The surface this binder covers is a mostly helical patch, mixing nonpolar and positively charged side chains, on a putative signal transduction protein with CBS domains from Thermincola. The binder is a 73-residue minibinder that meets it with its first two helices. All structures and binding outcomes here are computed, and none has been measured.

Target sequence: MLAKEVMHTNVLTGKPENSIQELIRMMLNFNVSMLPIVDDNLKVLGVVTEGDIIYRAYSDGEPVDVGVAFLGKLREMIKSINKRSGTTAREVMTEELFTASEDTPISEIARMMVREKIKNVPILADGKLVGLVSRRDIMRLVMEGKL

Starting binder sequence: SEDEWEDIAARAFVLLNSSPLDKKSRRQGQKALKEVVQALGDPQKFQKALQQFLALMQKLRKENAGKNGGQNQ

In silico complex, binder last:
């Protein structure tokens, strides 16, 4: 089973000029933990995760417990720490990407997720974002008997 | 947490898919993995299903290694 057979093609994305507050609202409203950051041609410039926001926008390198009620903590952080209104996606995004192609087997994507400790893998074609495969998608396919 | 359990289930999937198993053994592993994933919302069922999956994988890998151990690969 290949990435193109299971990937979501309607991927929520951000732009490098988006503010951190805009990204946080998108994550909360659509219940996503990662946003690909793309240019006008859908070239992926980076990704912004919940961790990127916590460690790069709001934390001075101190550990934060992101494993429990993260979305609730994020809402509190926005209310109490609205100090970085000018901070953008480009300033906090991770530019070292772990991506796959449309023809990548799902088993290889799962190995990448485990190895790199990531939950979402952008799918590219000709350098452009065409889809997303999540760890949850793989678990759903296992439950459906397709993997 | 559910995130931690999903990570464990993904590791179980990788273990199954990286194991050199015959078709029959692979189907048995797949059925056991499905039980693990179905139990993600129930801690007691998840732990039990995971223990059963791991015990099955240990047995299947040993049985397949024994079959292949008599042949050069």
């Amino acid at each position: 089973m290949l990435a193109k057979e299971v990937m979501h093609t309607n991927v929520l994305t951000g732009k490098p000029e988006n503010s951190i507050q805009e990204l946080i609202r998108m994550m909360l409203n659509f219940n996503v933990s990662m946003l690909p950051i793309v240019d006008d041609n859908l070239k992926v410039l980076g990704v912004v995760t919940e961790g990127d926001i916590i460690y790069r926008a709001y934390s001075d390198g101190e550990p934060v417990d992101v494993g429990v009620a993260f979305l609730g903590k994020l809402r509190e952080m926005i209310k109490s720490i609205n100090k970085r209104s000018g901070t953008t996606a480009r300033e906090v995004m991770t530019e070292e990407l772990f991506t796959a192609s449309e023809d990548t087997p799902i088993s290889e994507i799962a190995r990448m997720m485990v190895r790199e400790k990531i939950k979402n893998v952008p799918i590219l074609a000709d350098g452009k974002l065409v889809g997303l495969v999540s760890r949850r998608d793989i678990m759903r396919l296992v439950m459906e008997g397709k993997l | 947490s559910e995130d931690e359990w999903e990570d464990i289930a993904a590791r179980a999937f990788v273990l199954l898919n990286s194991s050199p198993l015959d078709k029959k053994s692979r189907r048995q592993g797949q059925k056991a993995l499905k039980e693990v994933v179905q139990a993600l919302g129930d801690p007691q069922k998840f732990q039990k299903a995971l223990q059963q999956f791991l015990a099955l994988m240990q047995k299947l890998r040993k049985e397949n290694a024994g079959k292949n151990g008599g042949q050069n690969q």

Each candidate is made from the incumbent, the best design so far, and compared with it. Mutations always refer to the binder.

Does Q30A render the binder less effective at binding? Q30, in helix 2, only grazes the target's L147.

Prediction: No, about equally effective. A30 has no lasting contact, while the binder's A9 picks up the target's M139. The glutamine seems to contribute little, and the starting design remains the incumbent.

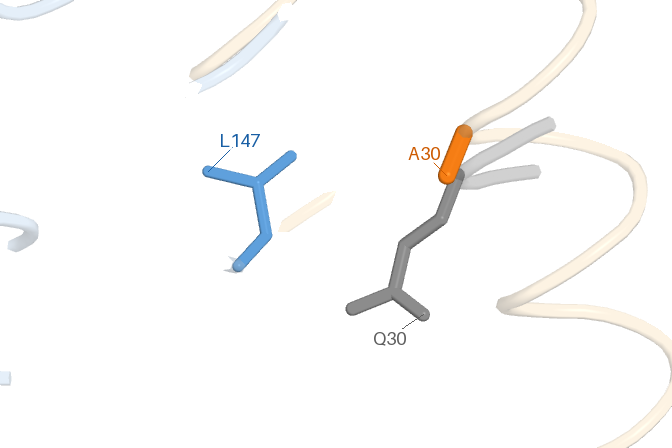
Q30A beside the target's L147, with the old side chain gray, the new one orange and target residues blue. Here and below, any dashes link polar atoms that lie close in one sampled model; some don't hold up in repeat predictions, and the text doesn't count them.

Is it true that A10L with Q30A would leave binding unaffected? A10, in helix 1, rests against the target's R135, and Q30 brushes L147.

Prediction: No, binding would rise greatly. L10 reaches the target's A110, M113, V114, R135, I138 and M139. A30 meets L147 and the binder's F13 adds I106, though its D3 loses a backbone hydrogen bond to R135. Since Q30A alone changes little, leucine probably earns the gain by filling a hydrophobic hollow that alanine leaves empty. Both mutations enter the new incumbent.

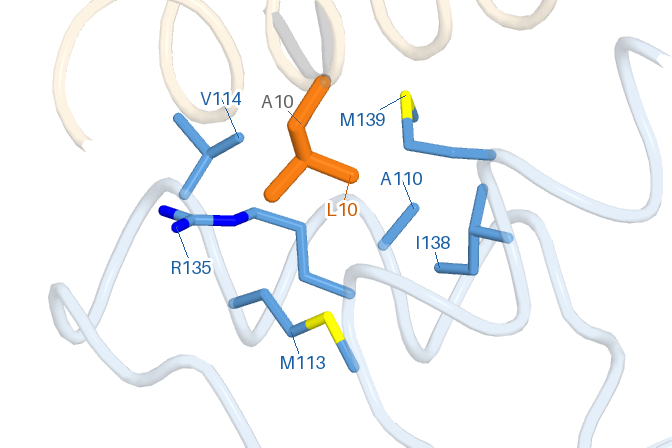
A10L among the target's A110, M113, V114, R135, I138 and M139.

What do S1A and L33Y together do to the interaction? S1, at the binder's tip, has no stable contact, while L33 in helix 2 lies against the target's V142.

Prediction: They loosen it severely, and no reliable bound arrangement emerges. Tyrosine's bulk at the interface is the likelier cause, but this pair cannot separate the mutations. Neither is kept.

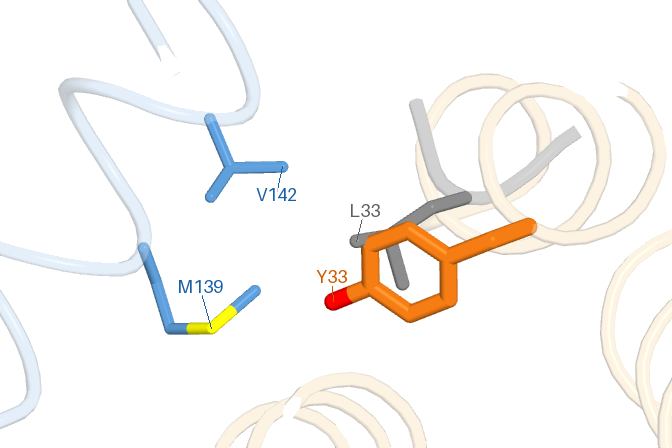
L33Y near the target's M139 and V142.

Does the R11S candidate gain or lose affinity? R11, in helix 1, leans on the target's V114.

Prediction: It loses affinity. S11 scarcely reaches V114 and the binder's F13 loses I106, although its D7 gains a salt bridge to R135. Arginine's long carbon stem may cover the valine in a way serine cannot. R11 stays.

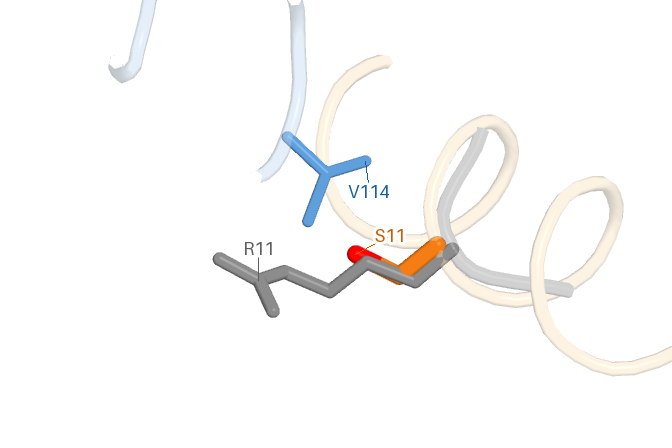
R11S beside the target's V114.

Does F13K hurt binding? F13, in helix 1, nestles among the target's I106, A110, I138, V142 and L147.

Prediction: Yes, badly. The binder sits differently, with K13 touching the target's N31, hydrogen bonding to S33 and the V32 backbone, and forming a salt bridge with E50. Burying a charge in the original nonpolar site is probably too costly. F13 stays.

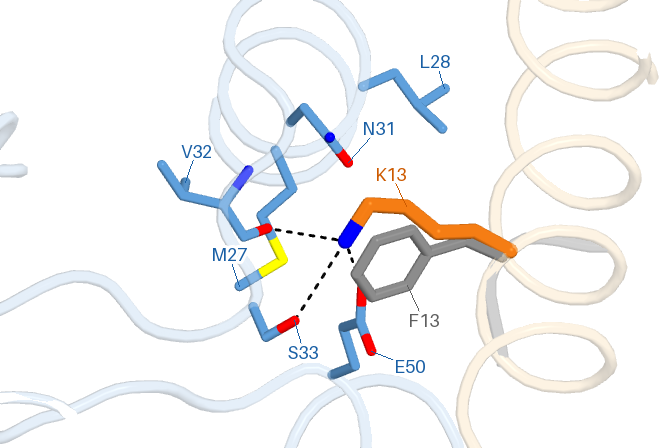
F13K near the target's N31, V32, S33 and E50, with the incumbent overlaid on the candidate.

Is binding preserved, improved or reduced following L33Y alone? The incumbent's L33 contacts the target's V142.

Prediction: Sharply reduced, so this mutation is damaging even without S1A. Y33 still touches V142. The binder's F13 loses I106, while its E6, V14 and L40 gain R136, V114 and M139, respectively. The contacts do not readily explain the drop, though the larger, more polar ring may fit poorly. L33 stays.

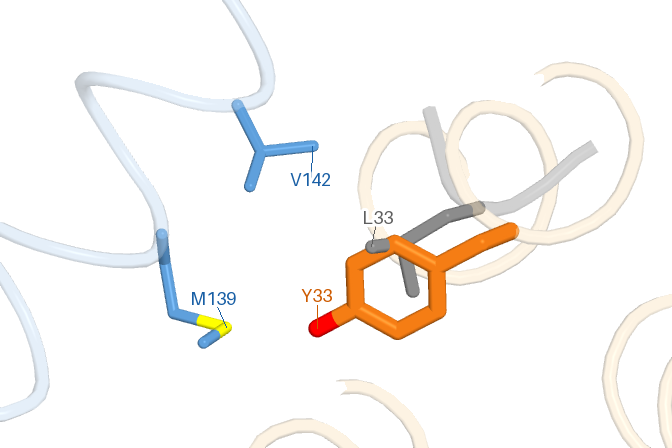
L33Y alongside the target's M139 and V142.

Does W5R make the binder less effective? W5, in helix 1, has no consistent contact with the target.

Prediction: No, more effective. R5 makes no such contact either, but neighboring E6 now lies against the target's M139. The cause is unclear, although arginine may suit an exposed helical position better than tryptophan. W5R joins A10L and Q30A in the new incumbent.

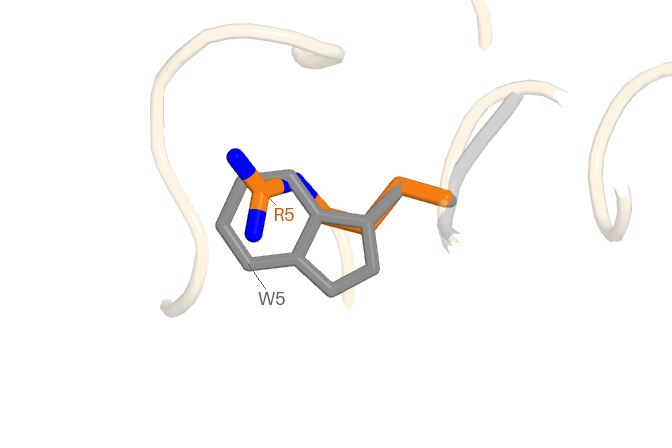
W5R, with no target residue close enough to draw.

Would Q38E with N68P leave binding unaffected? Q38, in helix 2, rests on the target's M143, while N68 in helix 3 has no regular contact.

Prediction: Yes, essentially unaffected. E38 keeps M143 and P68 stays clear, though the binder's K34 loses a hydrogen bond to the M143 backbone. Glutamate's similar shape plausibly preserves the packing. Neither mutation is adopted.

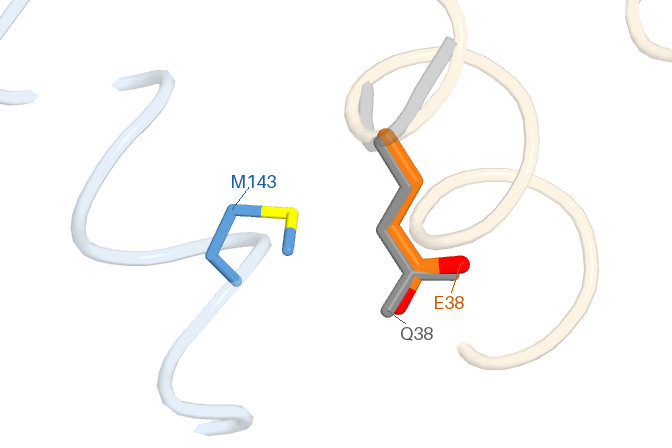
Q38E beside the target's M143.

Say what F13Y with V14W does to the interaction. In helix 1, F13 contacts the target's A110, I138, V142 and L147, and V14 contacts A110 and R111.

Prediction: It loosens the interaction. Y13 keeps the same partners, while W14 retains R111 but trades A110 for S107. A hydroxyl in nonpolar surroundings, tryptophan's bulk, or both could be responsible. Both mutations are dropped.

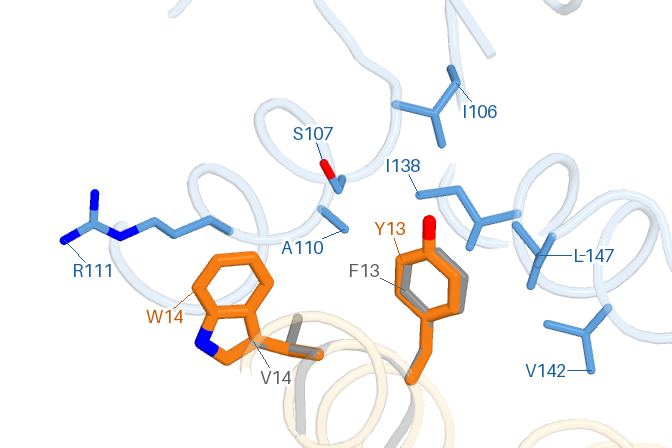
F13Y and V14W near the target's S107, A110, R111, I138, V142 and L147.

Explain whether Q38E with G41S gains or loses affinity. Q38 touches the target's M143, while G41, in the loop after helix 2, has no stable partner.

Prediction: Neither; affinity is roughly conserved. E38 holds M143, S41 adds no contact, and the binder's K34 again loses its hydrogen bond, which seems dispensable. The incumbent stands.

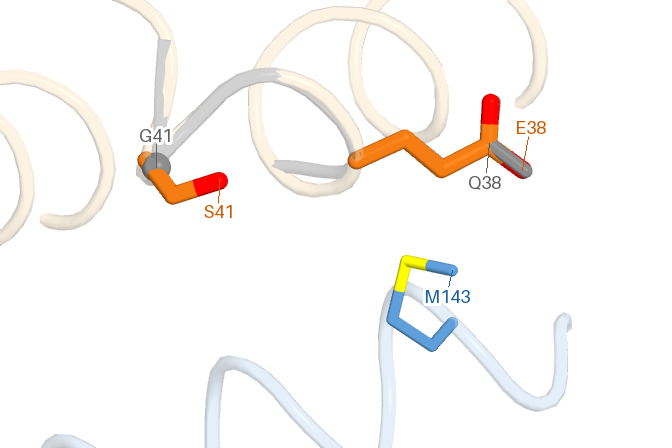
Q38E and G41S, with the target's M143.

Does N17M with G69P hurt binding? N17, in helix 1, just brushes the target's S107, and G69 in the tail has no lasting contact.

Prediction: No, binding is essentially unchanged. M17 settles against S107, and P69 stays off the target. A small polar serine probably offers methionine little hydrophobic surface. Neither mutation is kept.

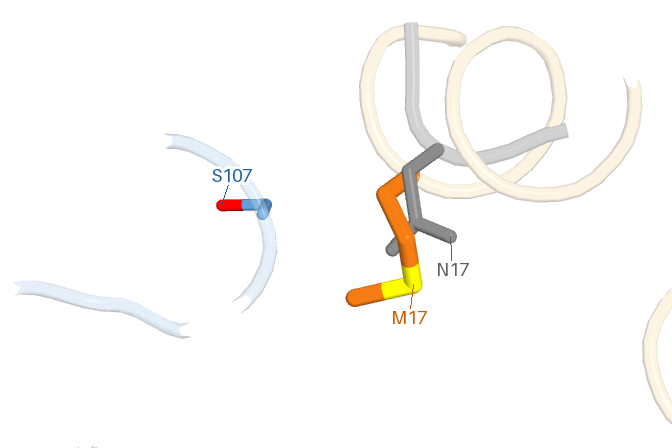
N17M beside the target's S107.

Is binding preserved, improved or reduced following E6V with L33P? E6, in helix 1, lies against the target's R135 and M139 and forms a salt bridge with R135. L33 contacts V142.

Prediction: Greatly reduced, with no dependable placement of the binder. Valine cannot form the salt bridge, and proline may disrupt helix 2 and its fit against V142. Either could be to blame, and both are discarded.

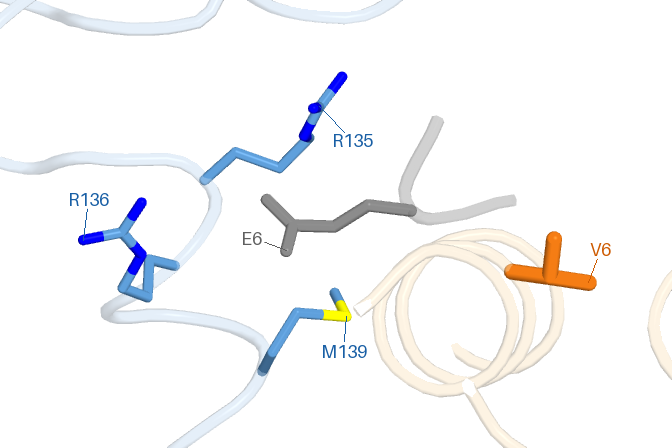
E6V near the target's R135, R136 and M139, with the candidate overlaid on the incumbent.

Does L10Q render the binder less effective? L10 sits among the target's A110, M113, V114, R135, I138 and M139.

Prediction: Yes, far less effective. Q10 retains only V114, R135 and M139, and the binder's E6 and A9 both lose M139. Glutamine is near leucine in size but polar, suggesting that this hollow needs nonpolar character as well as bulk. L10 stays.

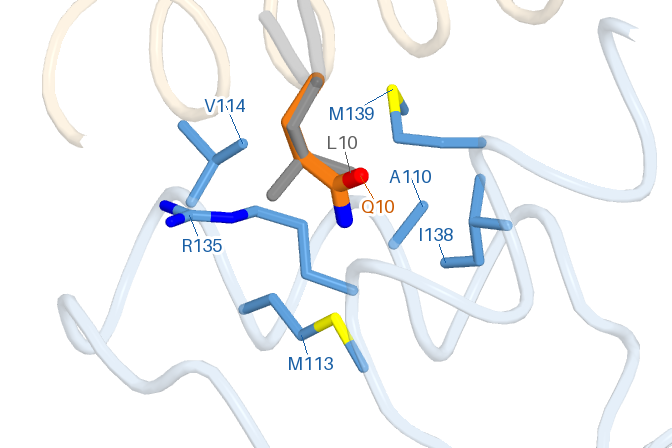
L10Q among the target's A110, M113, V114, R135, I138 and M139.

Is it true that N17M alone would leave binding unaffected? The incumbent's N17 only skims the target's S107.

Prediction: Yes, essentially unaffected. M17 lies against S107 and the binder's A30 picks up L147, but these peripheral contacts apparently add little. N17 stays.

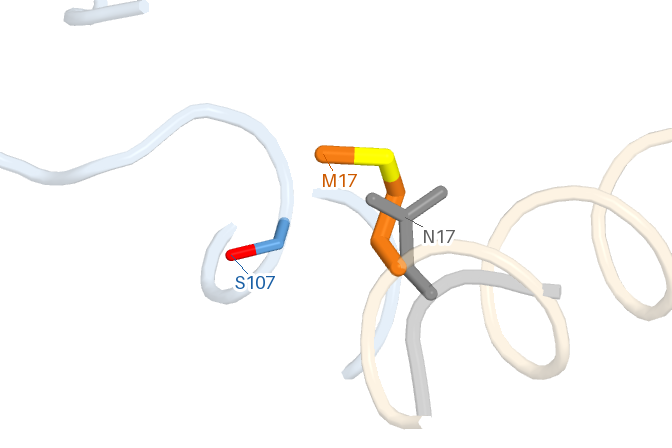
N17M next to the target's S107.

What does N68P alone do to the interaction? N68, late in helix 3, has no steady partner on the target.

Prediction: Nothing notable; the interaction holds. P68 also makes no contact, and is presumably tolerated because it lies near the chain's end, away from the binding helices. It is not adopted.

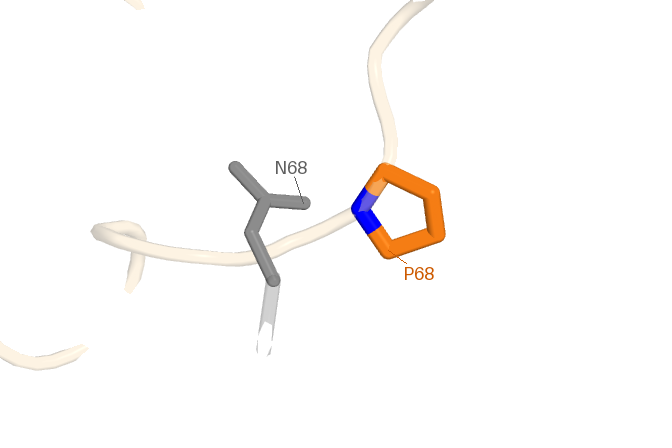
N68P, with the incumbent overlaid on the candidate and no target residue close enough to draw.

Does A12F with N17M gain or lose affinity? In helix 1, A12 has no regular target contact and N17 grazes the target's S107.

Prediction: Neither; affinity is about the same. M17 meets S107 and the binder's A30 meets L147, but F12 finds no partner, probably because it points away from the interface. The incumbent stands.

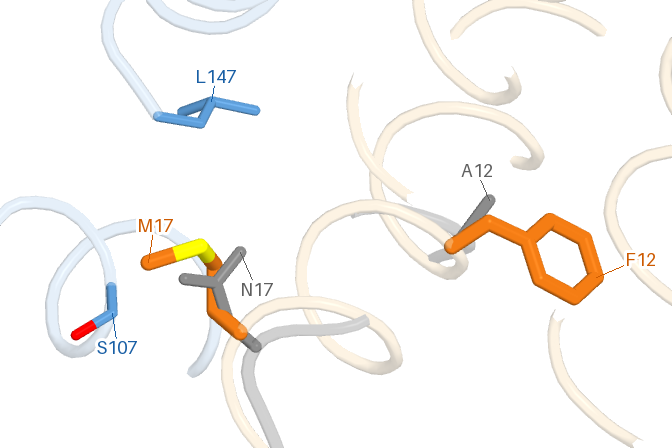
A12F and N17M, with the target's S107 and L147.

Does Q38E with Q44A hurt binding? Q38 rests against the target's M143, while Q44 in helix 3 has no stable contact.

Prediction: No, binding is essentially unchanged. E38 keeps M143 and A44 stays clear. The binder's A30 gains L147, and its K34 again loses the hydrogen bond. This edge appears to accept glutamine or glutamate alike, and neither mutation is kept.

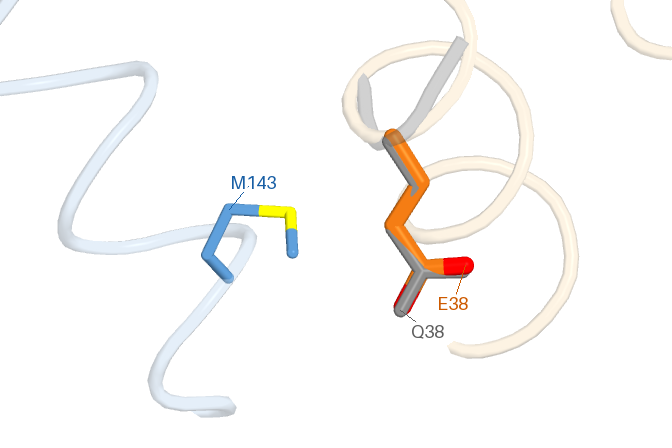
Q38E next to the target's M143.

The best design overall carries W5R, A10L and Q30A. It is predicted to bind far better than the starting design, with a confidently modelled interface.

Final binder sequence: SEDEREDIALRAFVLLNSSPLDKKSRRQGAKALKEVVQALGDPQKFQKALQQFLALMQKLRKENAGKNGGQNQ

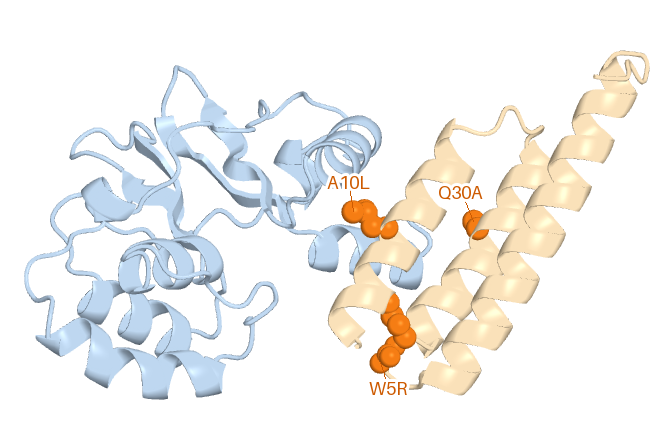
The final complex, with the target pale blue, the binder pale orange and the side chains that differ from the start as orange spheres.

For this target, the predictions favor a nonpolar core on the binder's first helix. Position 10 does best with leucine in the hollow around the target's M113, V114 and I138, and position 13 with phenylalanine against A110, I138, V142 and L147. Beside them, they favor the long side chain of R11 over serine, and leucine over tyrosine at position 33.

The modelled interface also has the binder's V14 against A110 and R111, its K34 and V37 around M143, and its acidic D3 and E6 paired with the target's K119 and R135, though none is varied alone. Away from the contacts, arginine is favored over tryptophan at position 5, while the mutations tried at 12, 17, 30, 38, 41, 44, 68 and 69 make little predicted difference. The predictions argue against a small or polar residue at 10, a charge at 13, enlarging 13 and 14 together, and combining the loss of E6 with a proline in helix 2.